Designing a minibinder for the Anaerococcus CpXC domain-containing protein

Target, the Anaerococcus CpXC domain-containing protein (possibly a single domain of it): MKERLKEFHMTCPECGHGFDGEFNTAVFEDSIEREKILDGTFAQATCPECGHEFVLNYRFVYTDDSLKFMIINDPNFVDVKNRIALRSSFKLLDAVRRNEAEKFEVILTTDINDLREKIILMEAGLSLRAVELMKYILLESDDLSLSHDQVASFRYGLDESFDIITRGGDSMKLPFLREIYEKIYDQYSPYFEEKAEVIDRAWAFDFLKKIK

Starting binder: MTLKEVVFKLFDVFEDGAVEVRIAPNPFNPSDENILDVTPPYEDDDQLLLVDKKIKEMLKLFE

A model of the two together, with the target as the first chain:
């Protein structure tokens, strides 16, 4: 099944006009949608009343059959602690994945920008977990003079560098230092567990706390 | 069932409940977030537990 269309009823955030739009919930790497995800134009909507443009963050799955990974994006994953059904669904995904002859990596994201980053990382052959640990460790260092709560986004990009945006709207670019990545990977990868989970800065904090 | 089939079954189960749709964060101003309308997820706690029960029934097929 290469396509799964879902109709959403939307309320324009600018003018309040209600309208419907149709969006694909099954996206594959060999599609125009991959290019739109990478350039930031995926899931665009335009209000038919006022012309306001916005990008929807919604539940969909991105599948790469060549590299053997699947990213499930769902805004509700921010609330997994409070939703027993979400926790049960993660266990189901892990059980299904363990029973398949050819292993697919299953990745969970909460928004399209995180999904975009995970595609870039998987295509670069980098460990998602090691990169999140690298981000966490860089923020703990004095070099950036930023606290975790000051950071709105911290993402690896196609130019092989990190982009940081603060909650105040300032931006900075950091080089991706491969030597540091490899040291982090070598130190922590023996403790990585293959399971369906959101791999973000909160994950990195919990991971480092657990293994100490 | 295959992993892809299970994912779509999960989507079907959750789509009987709430679907949260948000405007994606602006990559240049990620603090600028709006959440669009969400169909009410469940009438009560019993419906939430029913969704969980359906998922656990599927889980038994693989354990």

All structures and effects on binding here are computed predictions, plausible guesses rather than measurements.

1. Q: What does Val6→Ile, in the binder's first helix, do? A: It is predicted to destabilize the complex severely. Val6 packs against target Leu92 and Val96, whereas the Ile variant cannot be placed reliably. The site may be too snug for one more carbon.

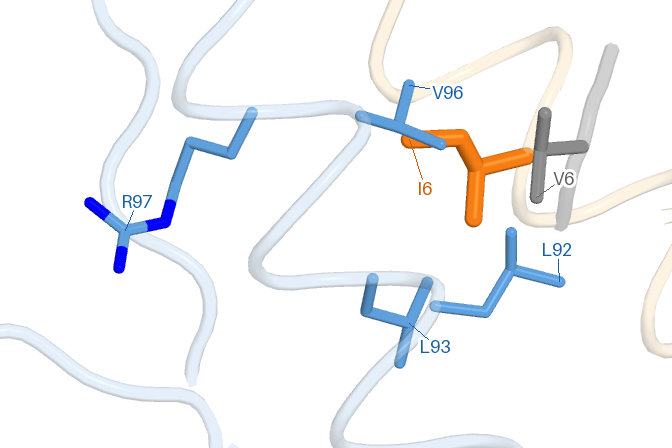
Val6→Ile overlaid on the baseline pose near target Leu92 and Val96, with the old side chain gray, the new one orange and target residues blue. Only one of the repeated predictions is pictured each time, with dashes for its possible hydrogen bonds; the text counts only contacts that most of the models share.

2. Q: How does Asp12→Arg, in the same helix, fare? A: It ranks far lower. Asp12 forms a salt bridge with target Arg4, and with Arg in its place no dependable binding mode emerges. Reversing the charge presumably turns attraction into repulsion.

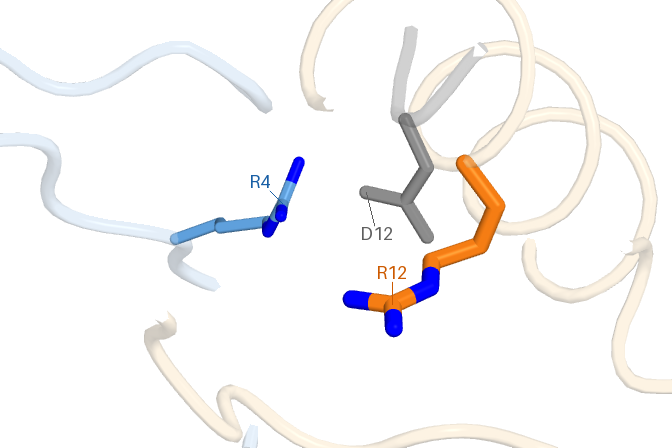
Asp12→Arg beside target Arg4.

3. Q: What about Asp12→Asn + Phe62→Lys? A: The pair is predicted to diminish binding greatly. Asn lacks the charge that pairs with target Arg4, and Lys puts a charge where Phe62, in the second helix, covers nonpolar target Leu92, Ala95 and Val96. The binder's placement becomes uncertain, and either edit could be responsible.

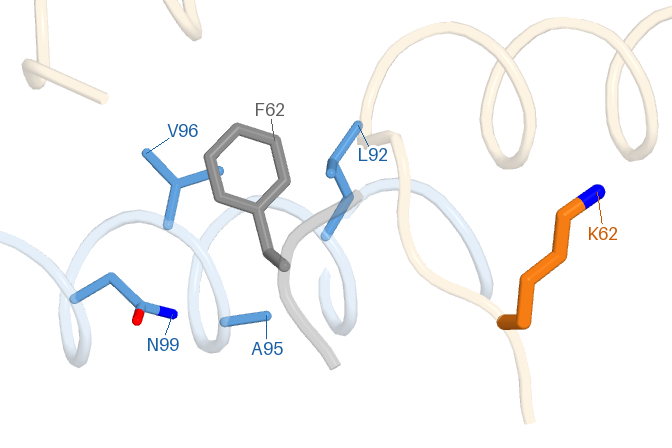
Phe62→Lys overlaid on the baseline pose near target Leu92, Ala95, Val96 and Asn99.

4. Q: What happens with Glu20→Ile + Phe28→Val, both in loops? A: The candidate ranks lower. Neither original residue holds a steady target contact, and of the new ones only Ile20 grazes target Asn76. The second helix loses packing on target Ala85 and Ala95, suggesting an indirect effect.

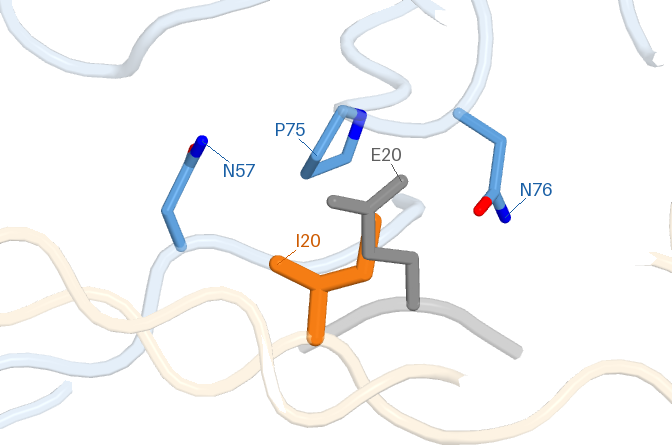
Glu20→Ile near target Asn57, Pro75 and Asn76.

5. Q: How does Leu36→Tyr, in the second strand, compare? A: It is predicted to be neutral. Tyr keeps Leu's packing on target Pro13 and Phe54, loses target Leu56, and adds backbone hydrogen bonds to target Val55 and Asn57. Gains and losses may cancel, and the baseline retains Leu.

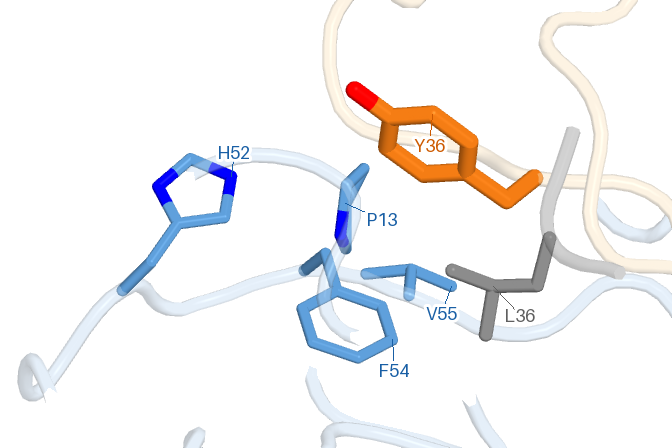
Leu36→Tyr near target Pro13, Phe54 and Val55, with the old binder overlaid on the new pose.

6. Q: What follows from Val6→Met + Phe11→Tyr? A: A large loss of binding is predicted, with no trustworthy pose. Phe11, in the first helix, lies against target Arg4, Arg59, Phe60, Val61 and Ile72, where an added hydroxyl may be hard to accommodate. Met also enlarges position 6, as Ile does, so the blame cannot be assigned.

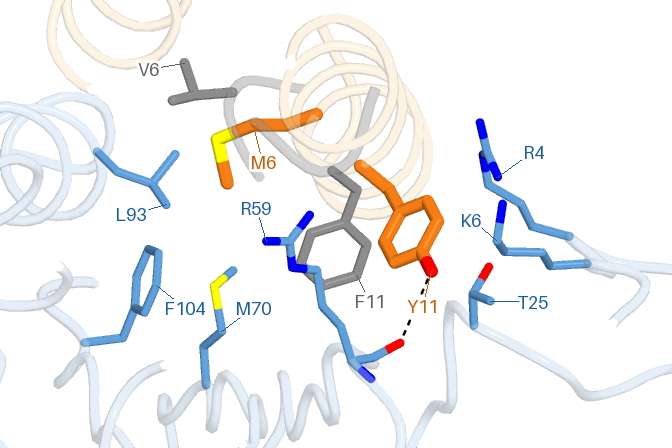
Val6→Met + Phe11→Tyr near target Arg4, Arg59, Met70 and Leu93.

7. Q: What is the effect of Ile35→Leu, in the second strand? A: It is predicted to be deleterious. Neither side chain steadily touches the target, though the second helix's contacts shift. The contacts offer no clear explanation; perhaps β-branched Ile supports the strand better.

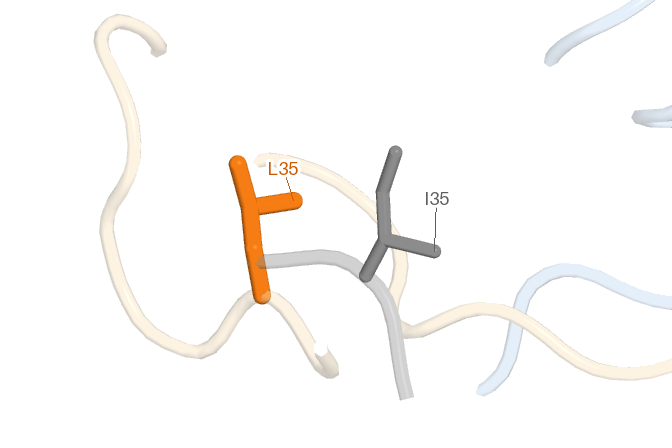
Ile35→Leu, with the old binder overlaid on the new pose and no target residue near enough to draw.

8. Q: Where does Phe11→His + Phe14→Ala rank? A: It falls far below the baseline, and its pose is unreliable. His makes position 11 more polar, while Ala removes the ring that Phe14, one helical turn along, rests on target Arg59, Ala85, Leu86 and Ser89. Both probably cost nonpolar packing.

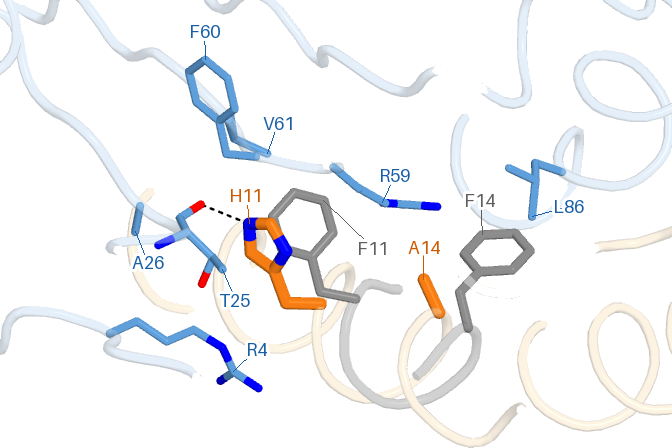
Phe11→His + Phe14→Ala near target Arg59, Phe60, Val61 and Leu86.

9. Q: What does Arg22→Gly + Asp52→Glu do? A: It is predicted to destabilize the complex. In the second helix, the longer Glu52 still hydrogen bonds to target Ser88 but trades target Ile84 and Ala85 for Leu86, and binder Ile55 loses some packing. Position 22 has no steady target contact either way, yet Gly could loosen the first strand.

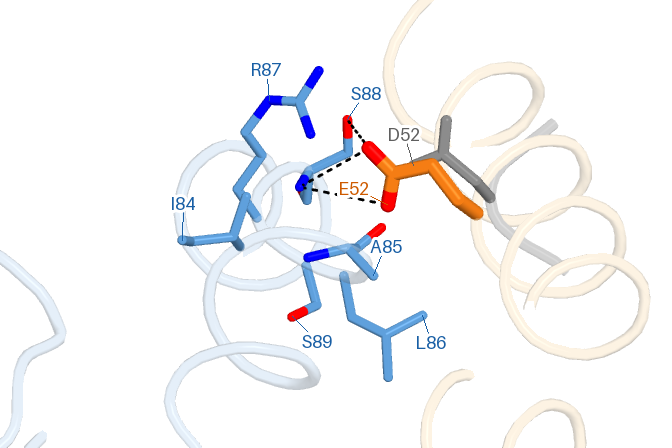
Asp52→Glu near target Ile84, Ala85, Leu86 and Ser88.

10. Q: How does Val7→Asp + Glu15→Asp, in the first helix, turn out? A: It is predicted to be strongly deleterious, leaving the binding mode unresolved. Val7 packs on target Val61 and Ile72, likely a poor place to bury a charge. Shortening Glu15 may also strain its salt bridge to target Arg4.

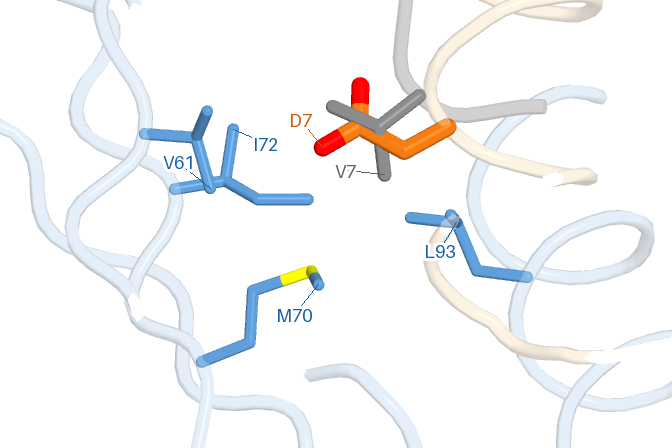
Val7→Asp overlaid on the baseline pose near target Val61, Met70 and Ile72.

11. Q: What comes of Pro30→Asp + Glu33→Tyr, both in a loop? A: The pair is predicted to boost binding and becomes the baseline. Neither original residue steadily contacts the target, nor does Tyr33, but Asp30 forms a salt bridge with target Arg167. That charge pair is a plausible cause, although the edits are not tested separately.

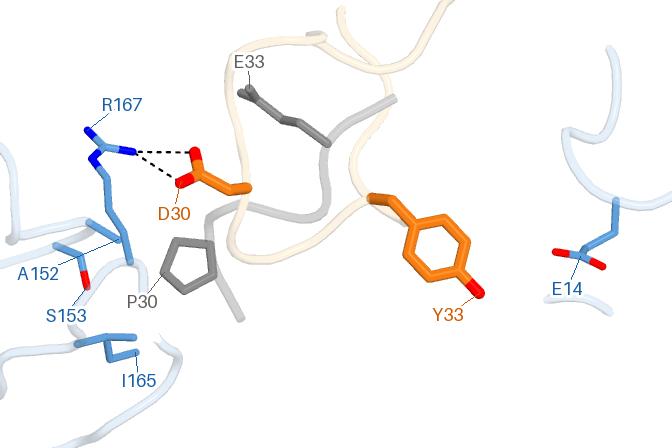
Pro30→Asp + Glu33→Tyr near target Glu14, Ala152 and Arg167.

12. Q: What about Ile55→Thr, in the second helix? A: It ranks far lower. Ile55 packs along a target helix at Ala85, Ser88, Ser89 and Leu92, while the Thr variant finds no convincing placement. Thr is also β-branched, so the missing nonpolar bulk or the added hydroxyl probably matters.

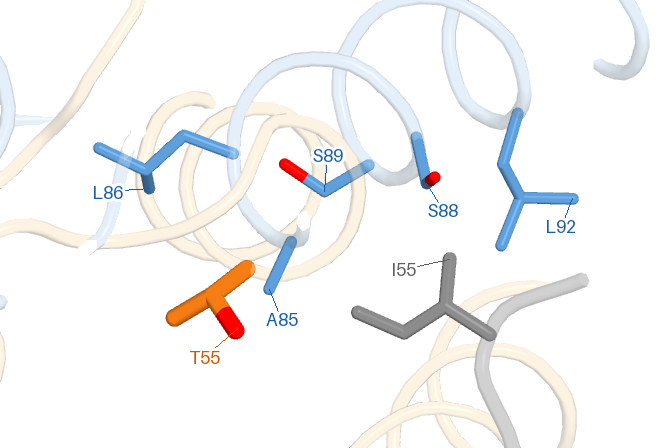
Ile55→Thr overlaid on the baseline pose near target Ala85, Ser88, Ser89 and Leu92.

13. Q: How does Pro40→Tyr, in the loop after the second strand, compare? A: It is predicted to stabilize the complex and joins the baseline. Pro40 only packs on target Asn76, whereas Tyr hydrogen bonds to that residue through its backbone and packs on target Arg59. Replacing Pro frees a backbone NH and supplies a broad ring, and either may help.

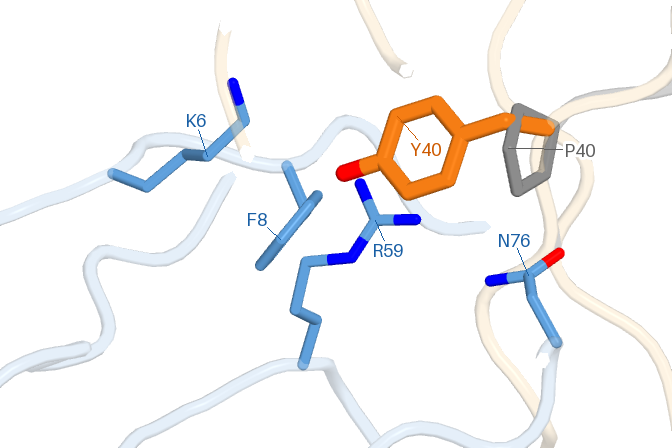
Pro40→Tyr near target Arg59 and Asn76.

14. Q: What is the effect of Leu3→Ile + Leu36→Pro? A: Predicted binding drops sharply, and no reliable pose remains. Leu3, in the first helix, packs on target Met70, Val96 and Val106, where Ile's different branching may fit poorly. In this baseline Leu36 makes backbone hydrogen bonds with target Val55 and Asn57, a pairing that Pro, lacking an NH, would likely disrupt.

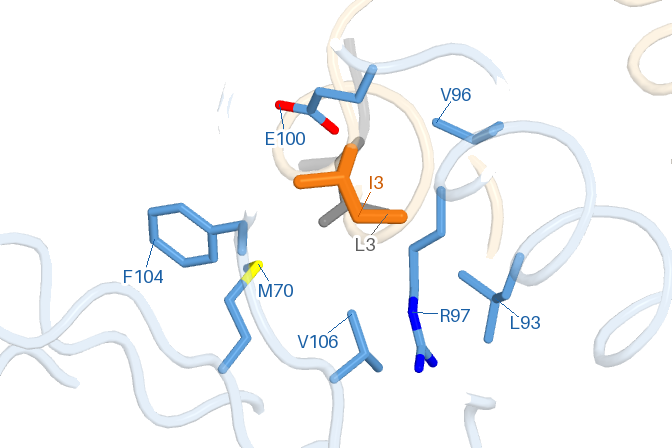
Leu3→Ile near target Met70, Val96 and Val106.

15. Q: What does Phe14→Val do? A: It is predicted to diminish binding greatly. Phe covers target Ala85, Leu86 and Ser89, while Val merely brushes target Arg59. Being nonpolar is apparently not enough: the position seems to need size, consistent with the earlier Ala candidate.

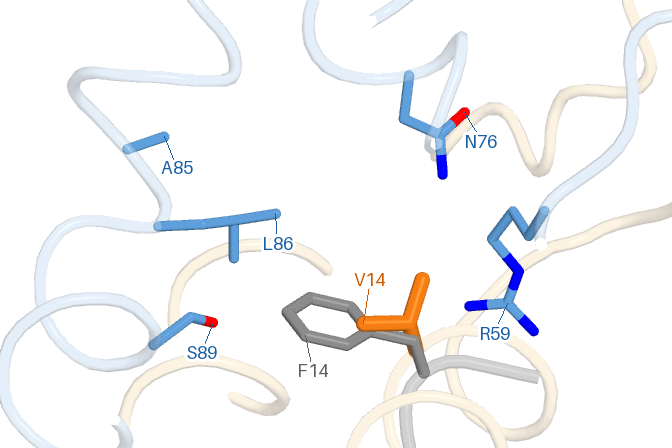
Phe14→Val near target Arg59, Ala85, Leu86 and Ser89.

16. Q: How does Val21→Ile + Leu36→Tyr fare? A: It ranks about level with the baseline, and neither edit is kept. Loop residue 21 still packs on target Phe8, and Tyr36 reproduces Leu's packing and backbone bonds. The extra bulk seems tolerated but unrewarded.

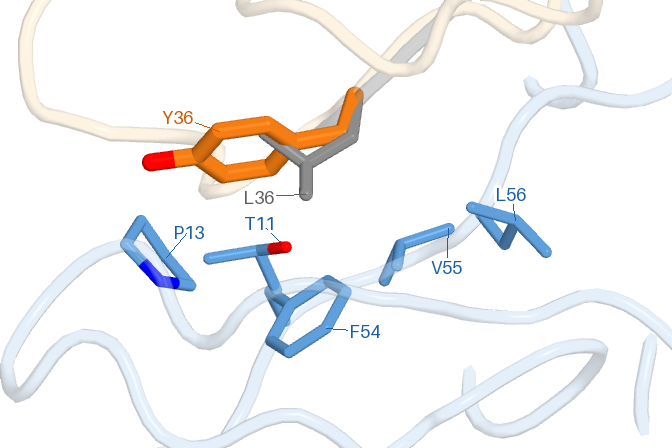
Leu36→Tyr near target Pro13, Phe54 and Val55.

17. Q: What follows from Ile23→Arg + Tyr42→Leu? A: The pair is predicted to be deleterious. Ile23, in the first strand, packs on target Phe8 and Leu56, and Arg makes no lasting contact. Loop residue 42 loses only a light touch on target Asn82, so the lost nonpolar packing at 23 is the likelier, though unproven, cause.

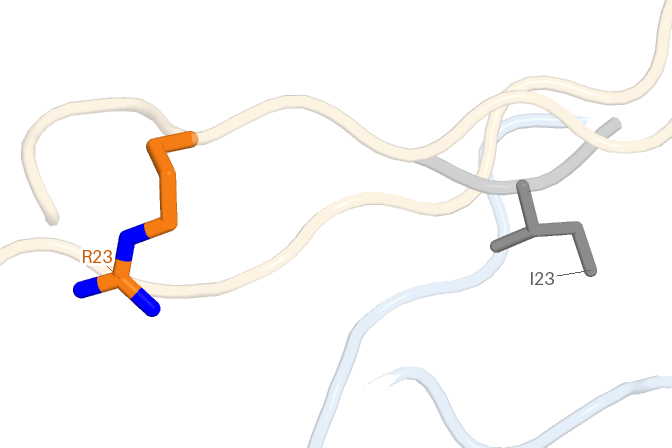
Ile23→Arg, with the old binder overlaid on the new pose and no target residue near enough to draw.

18. Q: What happens with Lys4→Leu, in the first helix? A: It is predicted to be neutral, so Lys stays. A salt bridge to target Asp65 gives way to packing on target Phe28, Val61 and Met70. With both charged and nonpolar partners nearby, either chemistry appears to serve.

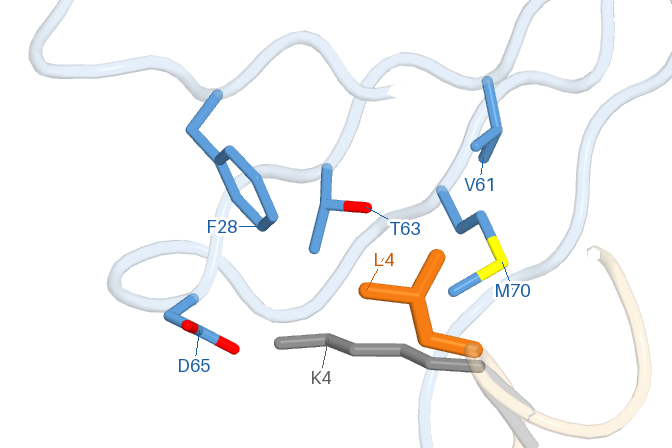
Lys4→Leu near target Phe28, Val61, Asp65 and Met70.

The best design carries Pro30→Asp + Glu33→Tyr + Pro40→Tyr, ranks far higher than the start and has a confidently predicted interface.

Final binder: MTLKEVVFKLFDVFEDGAVEVRIAPNPFNDSDYNILDVTYPYEDDDQLLLVDKKIKEMLKLFE

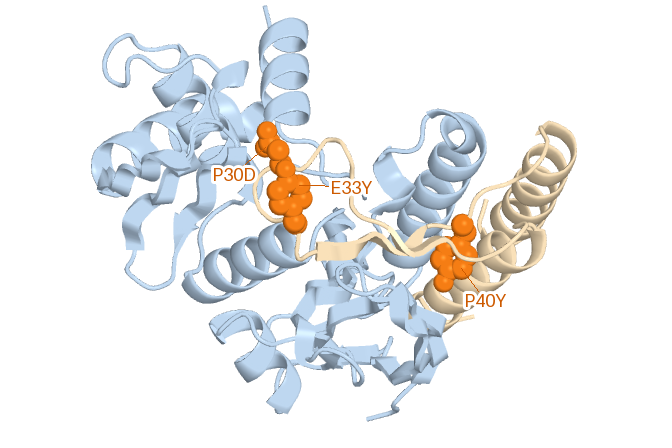
The final complex, with the target pale blue, the binder pale orange and side chains that differ from the start as orange spheres.

The predictions favor a closely fitted nonpolar core. In the binder's first helix, Leu3, Val6, Val7, Leu10 and Phe11 cover the surface around target Val61, Met70, Ile72, Leu92 and Val96. Phe14, together with Ile55, Leu59 and Phe62 of the second helix, lines the target helix from Ala85 to Val96. Single edits point to a small side chain at 6, a large one at 14 and nonpolar bulk at 55; evidence for the others comes from paired edits or contacts alone.

Around this core, the predictions favor acidic residues at binder positions 12 and 30, facing target Arg4 and Arg167, and Tyr40 against target Arg59. They also favor keeping Ile23 on target Phe8, Ile at 35, and a backbone at 36 able to pair with the target's strand. Binder positions 4, 21 and 36 accept some variation. They disfavor new charge or polarity in the core, a positive charge facing target Arg4, and Pro in the pairing strand.